Mutating a nanobody against Rhodomicrobium chorismate mutase

Target, chorismate mutase: MTTPRKAADCENMDQVRVEIDRVDDAILDLVAERFSYVDRAWQLKKNTHEATVPWRIRQVIDRVEARAKERDLPPELAVALWRQMIGWFIQYEEEKLAKRGEPKD

Starting nanobody (numbered sequentially, not by an antibody scheme): QVQLQESGGGLVQAGGSLRLSCAASGSGYRFQIMGWYRQAPGKEREFVATISRRGITYYADSVKGRFTISRDNAKNTVYLQMNSLKPEDTAVYYCAVIALDLRRGGYLEFYWGQGTQVTVSS

Predicted starting complex, target first:
């Protein structure tokens, strides 16, 4: 396993591409892990009939915005990514209920 | 684009009742969570009540037992029945909606109404 080359130390596009591919795989691993926890939270809400708390969704978006700023990542990019992931997963979980024939509002 | 149409505010005597309505519209949107916040003069906007698509409700402690939130999913309209009103309930009430843009794969968006004034006289 080779040590990752820092962005500033890349001298050609092949070196850049290798590191981007590695980072993309790491991002996918983390998104998959996040997905597993969100799916579990949805199951727990079903079992306890817990209400969806809208302020928690707002808190997550606000936190991501602030944490992106700390990392020199454009906050608007981070917010867009999380809005997409959160909304997509809500849609995904409701679609799973529809395929099982469970009632929806 | 999502549009919110609020109605039902006004002036009422203490102990009276009002019913707020907020109709959400927008082709290609699913209105996931609908609710109400309020802002009294000189105070920060505060949570009042929300209701999910499945009918799950949350209330601020200050309004429990006096306010009832409901929604009509066919009309994409949320209602707030406010009973036993107190002067402390005087505020601008804002409809708040969490919507998913289905054309963008469920992109999550937040929307606020323009607000409706509720004034409770002693």
């Amino acid at each position: 396993m080779t040590t990752p080359r820092k962005a500033a130390d890349c001298e050609n596009m092949d070196q850049v591409r290798v590191e981007i591919d590695r980072v993309d795989d790491a991002i996918l691993d983390l998104v998959a892990e996040r997905f597993s926890y969100v799916d579990r939270a949805w199951q727990l809400k079903k079992n306890t009939h817990e209400a969806t708390v809208p302020w928690r969704i707002r808190q997550v978006i606000d936190r991501v915005e602030a944490r992106a700023k700390e990392r020199d990542l454009p906050p608007e990019l981070a917010v867009a990514l999380w809005r997409q992931m959160i909304g997509w997963f809500i849609q995904y979980e409701e679609e799973k209920l529809a395929k099982r024939g469970e009632p929806k509002d | 684009q999502v549009q919110l149409q609020e109605s039902g505010g006004g002036l009422v005597q203490a102990g009276g009742s009002l019913r707020l309505s907020c109709a959400a519209s927008g082709s290609g949107y699913r209105f996931q969570i609908m609710g109400w916040y309020r802002q009294a003069p000189g105070k920060e906007r505060e949570f009042v009540a929300t209701i999910s698509r499945r009918g799950i409700t949350y209330y601020a402690d200050s309004v429990k037992g006096r306010f009832t939130i409901s929604r009509d999913n066919a009309k994409n309209t949320v209602y707030l029945q406010m009973n036993s009103l107190k002067p402390e309930d005087t505020a601008v009430y804002y409809c708040a909606v969490i919507a998913l843009d289905l054309r963008r794969g469920g992109y999550l968006e937040f929307y606020w109404g323009q607000g409706t004034q509720v004034t409770v006289s002693s």

All structures here, and every gain, loss or neutral effect, were computed rather than measured.

1. The first variant was G55H/I56Y, in CDR2, where Gly55 grazed the target's Asp105 and Ile56 rested on its Ala51. The pair was predicted to be harmless but no help. The new tyrosine spread across target His49, Glu50 and Ala51, while the histidine still only grazed Asp105. Covering more of this loop apparently added little, and the starting design remained the parent sequence.

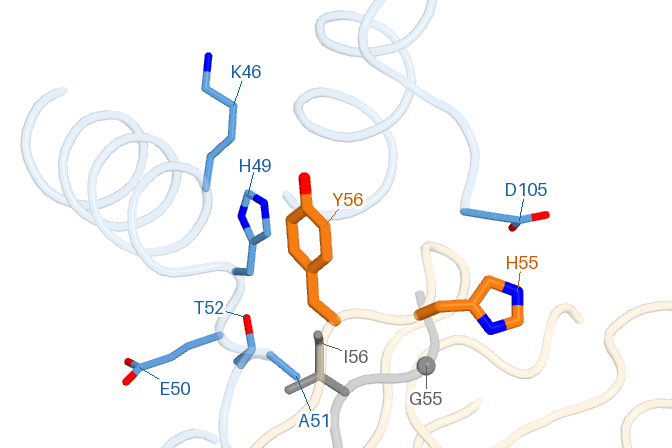
G55H/I56Y near target His49, Glu50, Ala51 and Asp105, with old side chains gray, new ones orange and target residues blue. Dashes in these pictures mark polar contacts in a single prediction; the text counts only contacts that most of the models share.

2. T57H/F110Y changed a CDR2 threonine that skimmed target Ala51 and a CDR3 phenylalanine lying against target Ile57, Arg58 and Arg83. Predicted affinity fell. The histidine found no lasting partner, and the tyrosine hydrogen-bonded to Arg83 but left Ile57. The nanobody also shifted, losing contacts with target Pro54, Trp55 and Glu94, which may have outweighed the new bond.

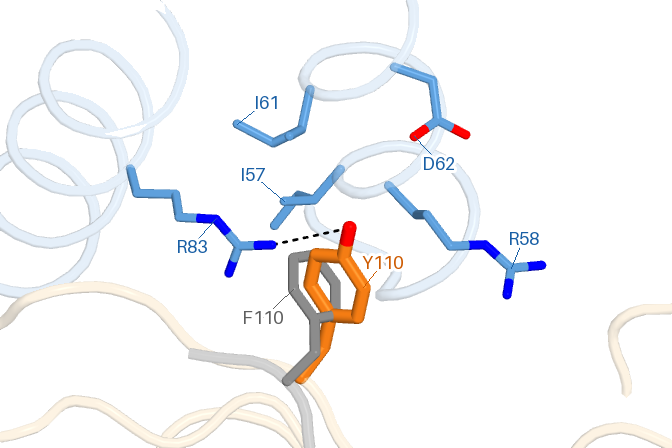
F110Y beside target Ile57, Arg58 and Arg83.

3. In Y58Q/G106I, the CDR2 tyrosine had covered target Ala51, Val53 and Trp55, and the CDR3 glycine had lightly brushed the target helix from Arg83 to Gln91. This variant was predicted to weaken binding greatly, and no reliable complex emerged. Losing the aromatic ring or crowding the helix could each have been responsible.

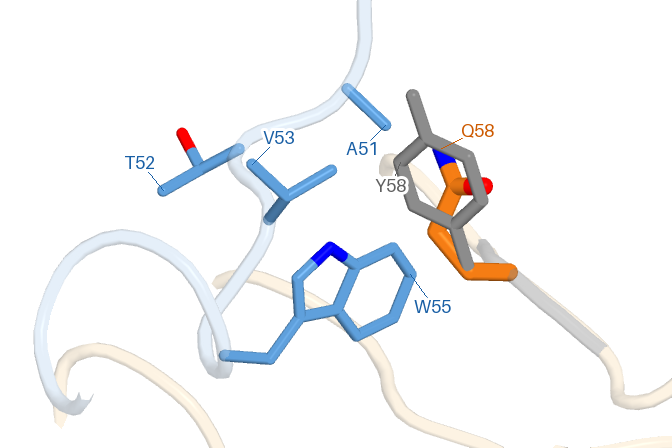
Y58Q laid onto the parent's pose, near target Ala51, Val53 and Trp55.

4. S52R/L108N paired a CDR2 serine that had no stable contact with a CDR3 leucine nestled among target Ile57, Arg83, Ile86 and Gly87, its backbone hydrogen-bonded to Arg83. Predicted affinity fell steeply, and the nanobody could not be placed with confidence. A polar amide probably suited the leucine's largely nonpolar site poorly, although the arginine may have contributed.

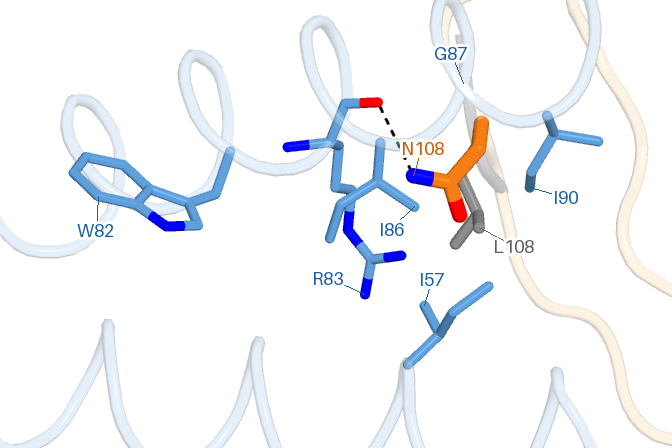
L108N among target Ile57, Arg83, Ile86 and Gly87.

5. Y58W/I98M replaced the tyrosine over target Ala51, Val53 and Trp55, along with a CDR3 isoleucine on target Pro54. Predicted affinity hardly moved, and the parent sequence was kept. The tryptophan merely brushed target Thr52, the methionine met target Ile57, and the binder's Ile56 and Leu108 lost some packing. The contacts do not explain why these losses cost so little.

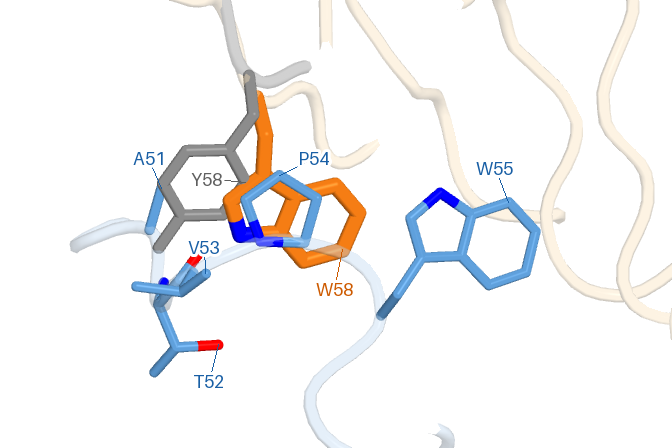
Y58W beside the target stretch from Ala51 to Trp55.

6. Next came T50L/L100W, at a CDR2 threonine touching target Pro54 and a CDR3 leucine lying over target Gly87 and Ile90. The combination was predicted to be very harmful and gave no dependable binding geometry. Both mutations added bulk where the surfaces already met, so crowding at either site was plausible.

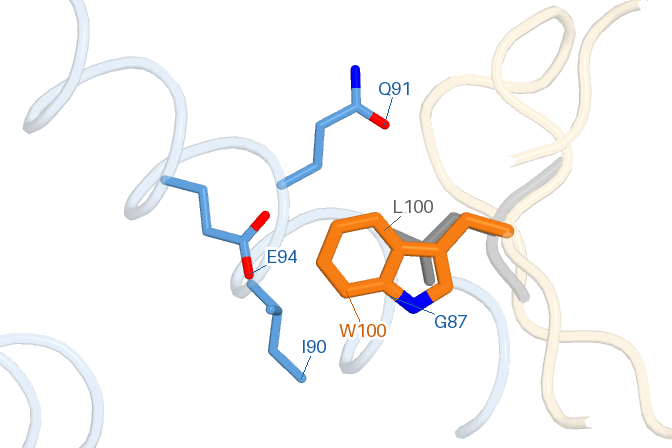
L100W facing target Gly87, Ile90 and Gln91.

7. L100I/L108A altered two CDR3 leucines, the first on target Gly87 and Ile90, the second among target Ile57, Arg83, Ile86 and Gly87. Predicted affinity fell sharply, leaving no trustworthy complex to inspect. Alanine probably left a hollow, and the β-branched isoleucine may have fitted the helix surface less well.

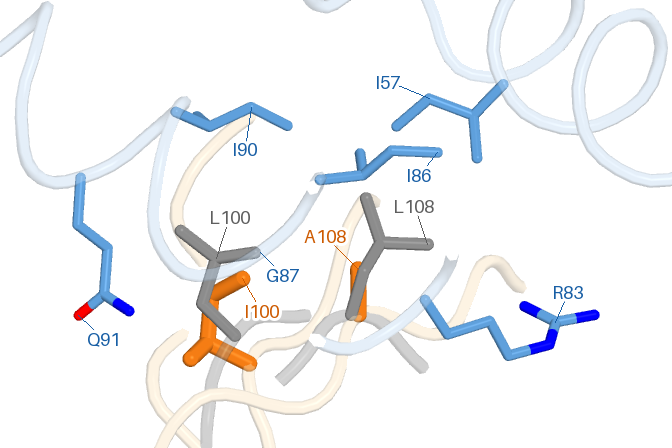
L100I/L108A with target Ile57, Arg83, Ile86, Gly87 and Ile90.

8. The single mutation I33W changed a CDR1 residue that rested on target Pro54. It was predicted to strengthen binding. The tryptophan lay along target Ala51, Thr52, Val53 and Pro54 and hydrogen-bonded to the Thr52 backbone, while the binder's Leu102 reached target Gln91. An indole offers both a broad face and an NH donor, which likely suited a loop with exposed backbone. This variant became the parent sequence.

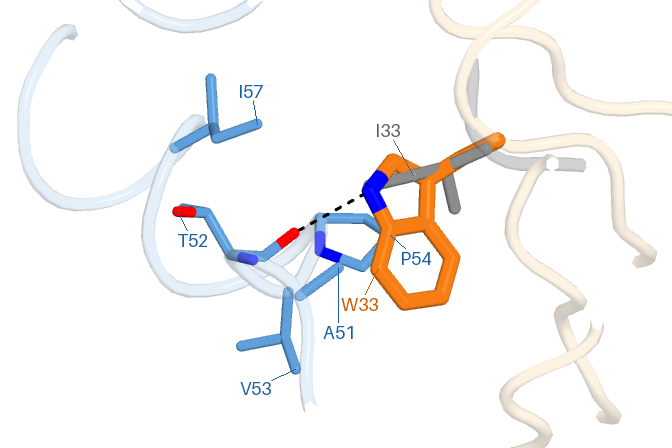
I33W alongside target Ala51, Thr52, Val53 and Pro54.

9. W33I/I56S reverted that loop-covering tryptophan and shortened a CDR2 isoleucine that now touched target His49 and Ala51. Predicted affinity fell. The restored Ile33 reached only target Thr52 and Pro54, without the hydrogen bond, and the serine kept only Ala51. This agreed with the indole being useful, though the serine's share could not be separated.

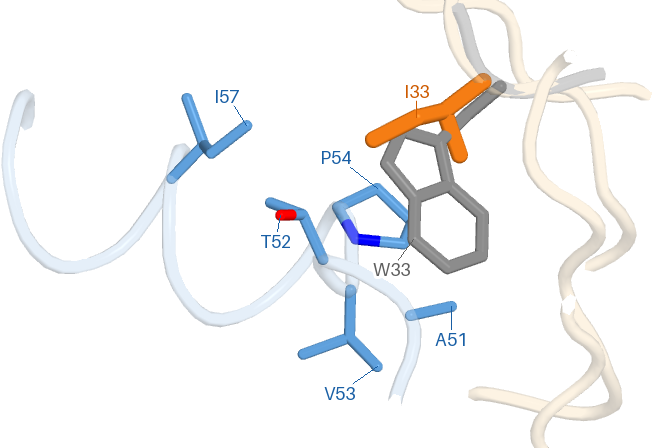
W33I against target residues Ala51 to Pro54.

10. F110W enlarged the CDR3 ring that sat against target Ile57, Arg58, Ile61 and Arg83. The predicted effect was neutral, and the mutation was not kept. Tryptophan held on to Ile57 and Arg83, while the binder's Thr50 and Leu108 lost some packing. The larger ring may have roughly made up for what it displaced.

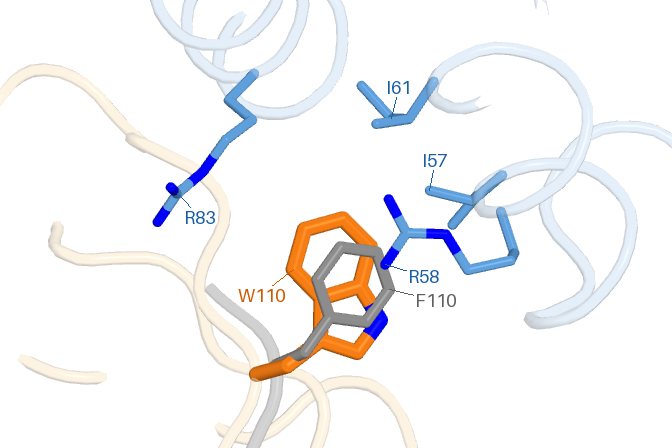
F110W with target Ile57, Arg58, Ile61 and Arg83.

11. L100Q/G105L changed the CDR3 leucine on target Gly87, Ile90 and Gln91, and a glycine whose backbone bonded to target Gln84. The pair was predicted to weaken binding. That backbone bond survived, but the glutamine traded the leucine's packing for a hydrogen bond to the Gly87 backbone, and the binder's Leu102, Leu108 and Phe110 shed contacts. A polar bond was probably poor compensation for nonpolar coverage.

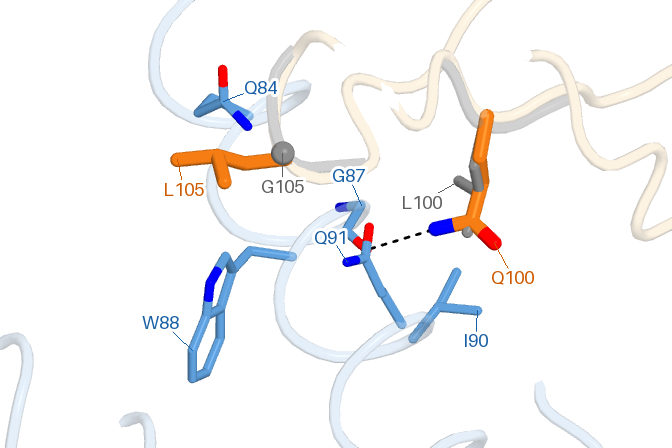
L100Q/G105L along target Gln84, Gly87, Ile90 and Gln91.

12. In Q32F/G106Y, the CDR1 glutamine had touched target Ile90 and hydrogen-bonded to Glu94, and the CDR3 glycine's backbone had bonded to target Gln91. Predicted affinity rose. The phenylalanine spanned target Ala51, Ile90 and Glu94, and the tyrosine settled on target Trp88 and Gln91. The binder's Arg30 and Arg54 gained hydrogen bonds to target Gln91 and Glu50 respectively, while its Arg53 lost a salt bridge to Glu94. Added aromatic packing was a likely reason, though neither mutation was tested alone. Both entered the parent sequence.

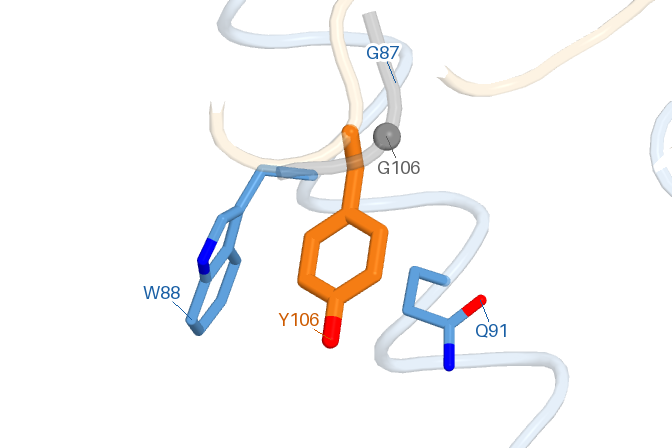
G106Y next to target Gly87, Trp88 and Gln91.

13. R54T/Y107H replaced a CDR2 arginine that engaged the target's Glu50 backbone, Glu94 carboxylate and Leu97, and a CDR3 tyrosine on target Ala80, Arg83 and Gln84. A large fall in predicted affinity followed. The threonine bonded to target His49 instead, the histidine lost Ala80, and the binder's Trp33 slipped off target Ala51 and Thr52. Binder Arg53 regained its salt bridge, apparently too little to offset the losses.

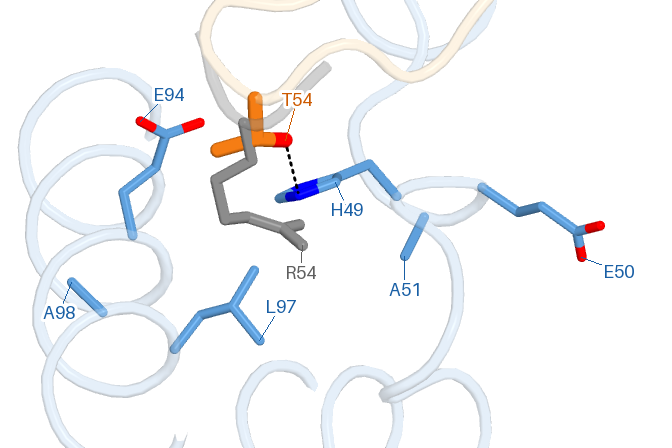
R54T amid target His49, Glu50, Glu94 and Leu97.

14. R54K changed only that arginine between target Glu50, Glu94 and Leu97, keeping its charge. The mutation was predicted to be harmful. Lysine retained Leu97 but made neither the salt bridge nor the backbone hydrogen bond, and the binder's Arg30 and Ile56 lost packing. Linking the target's loop and helix seemed to require the branched guanidinium group as well as a positive charge.

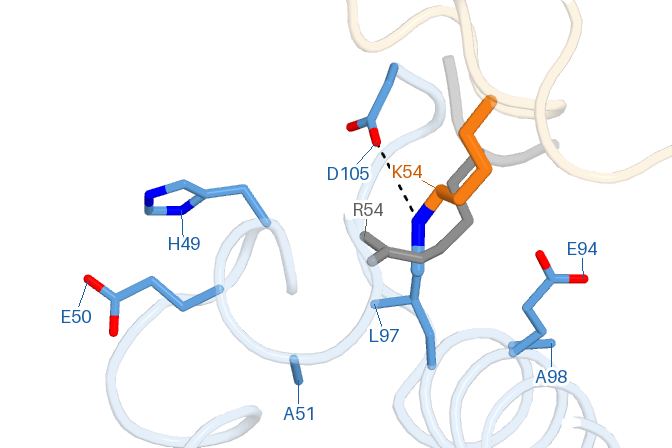
R54K near target Glu50, Glu94 and Leu97.

15. Y106P/F110A exchanged two CDR3 rings, the tyrosine on target Trp88 and Gln91 and the phenylalanine on target Ile57, Arg58, Ile61 and Arg83. This was predicted to weaken binding severely, and the nanobody's placement became uncertain. Lost packing was the probable cause, perhaps compounded by proline distorting CDR3.

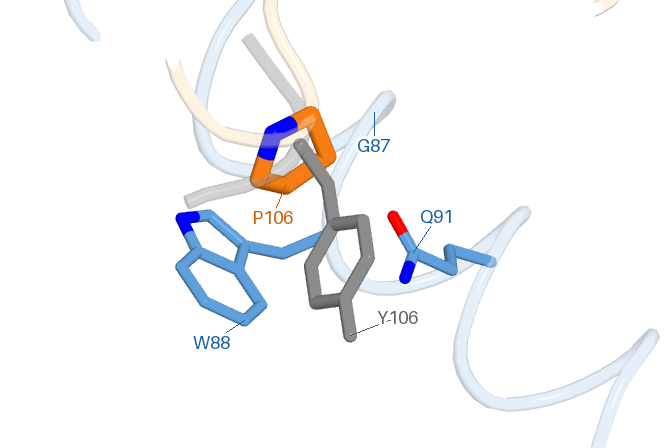
Y106P opposite target Gly87, Trp88 and Gln91.

16. F110W was tried on the newer parent sequence, where the phenylalanine still met target Ile57, Arg58, Ile61 and Arg83. Predicted affinity was essentially unchanged. Tryptophan kept all of these but Arg58, suggesting again that either ring could serve. Phenylalanine stayed.

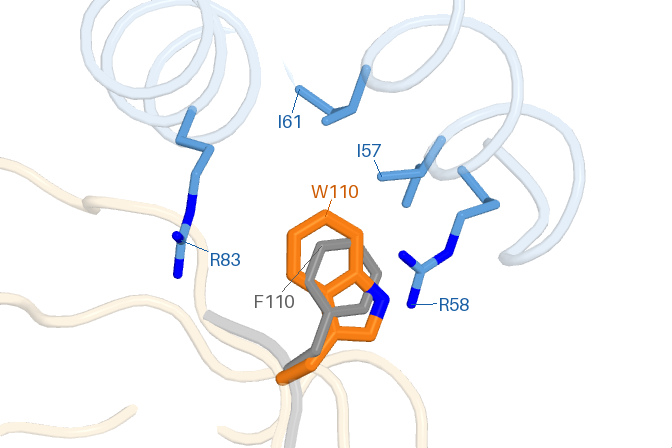
F110W set against target Ile57, Arg58, Ile61 and Arg83.

17. R30N/L102K changed a CDR1 arginine that lay on and hydrogen-bonded to target Gln91 and formed a salt bridge with target Glu95, plus a CDR3 leucine by then without a steady partner. The pair was predicted to be helpful and was carried forward. Asparagine kept only the Gln91 hydrogen bond, and lysine made no lasting contact. The binder's Ile98 gained target Ile57, and its Leu108 gained target Ile86 while losing a hydrogen bond to Arg83. Closer CDR3 packing may have helped, but the contacts at the mutated sites do not explain the gain.

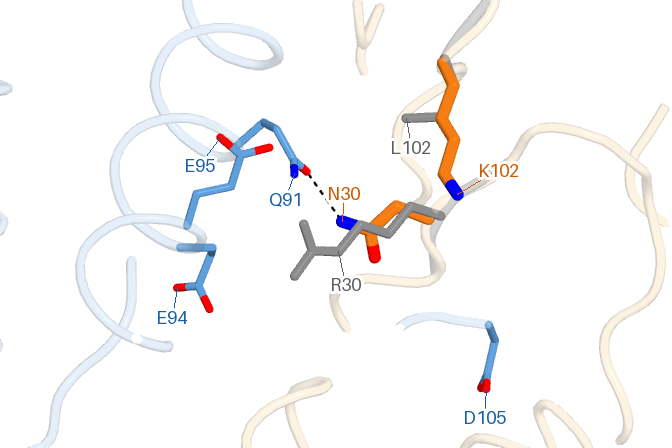
R30N/L102K with target Gln91, Glu94, Glu95 and Asp105.

The best design carried R30N/Q32F/I33W/L102K/G106Y. Its predicted affinity was far above that of the starting nanobody, and its interface was modelled with confidence.

Final sequence: QVQLQESGGGLVQAGGSLRLSCAASGSGYNFFWMGWYRQAPGKEREFVATISRRGITYYADSVKGRFTISRDNAKNTVYLQMNSLKPEDTAVYYCAVIALDKRRGYYLEFYWGQGTQVTVSS

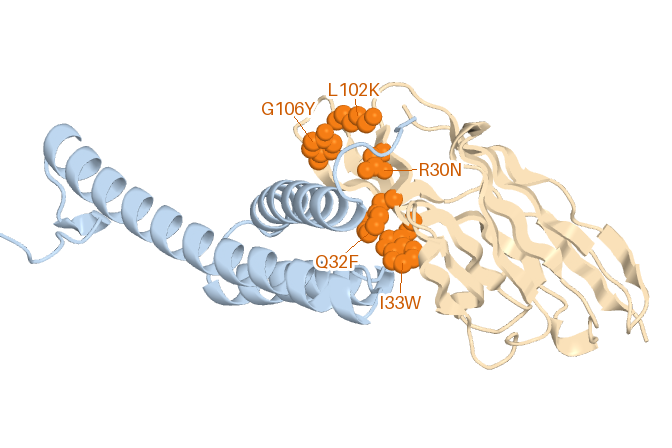
The final complex, with the target pale blue, the nanobody pale orange and side chains that differ from the start as orange spheres.

The predictions favored a binder that covered both the target's Glu50 to Ile61 segment and its helical face from Ala80 to Ala98, mostly with aromatic and aliphatic side chains. The clearest evidence, from single mutations, was for tryptophan at binder position 33, lying along the loop and bonding to its backbone, and arginine at 54, linking target Glu50 to Glu94. Position 110 accepted phenylalanine or tryptophan. Phe32 with Tyr106, and Asn30 with Lys102, were favored in the binder as pairs.

Paired mutations also argued, less directly, for keeping the binder's leucines at 100 and 108 and large aromatic rings at 58 and 107. Extra bulk at 55 and 56 brought no predicted benefit. The changes to avoid, on these predictions, were small or polar replacements for the main packing residues, enlarging positions 50 and 100 together, and giving up nonpolar contact for a new hydrogen bond.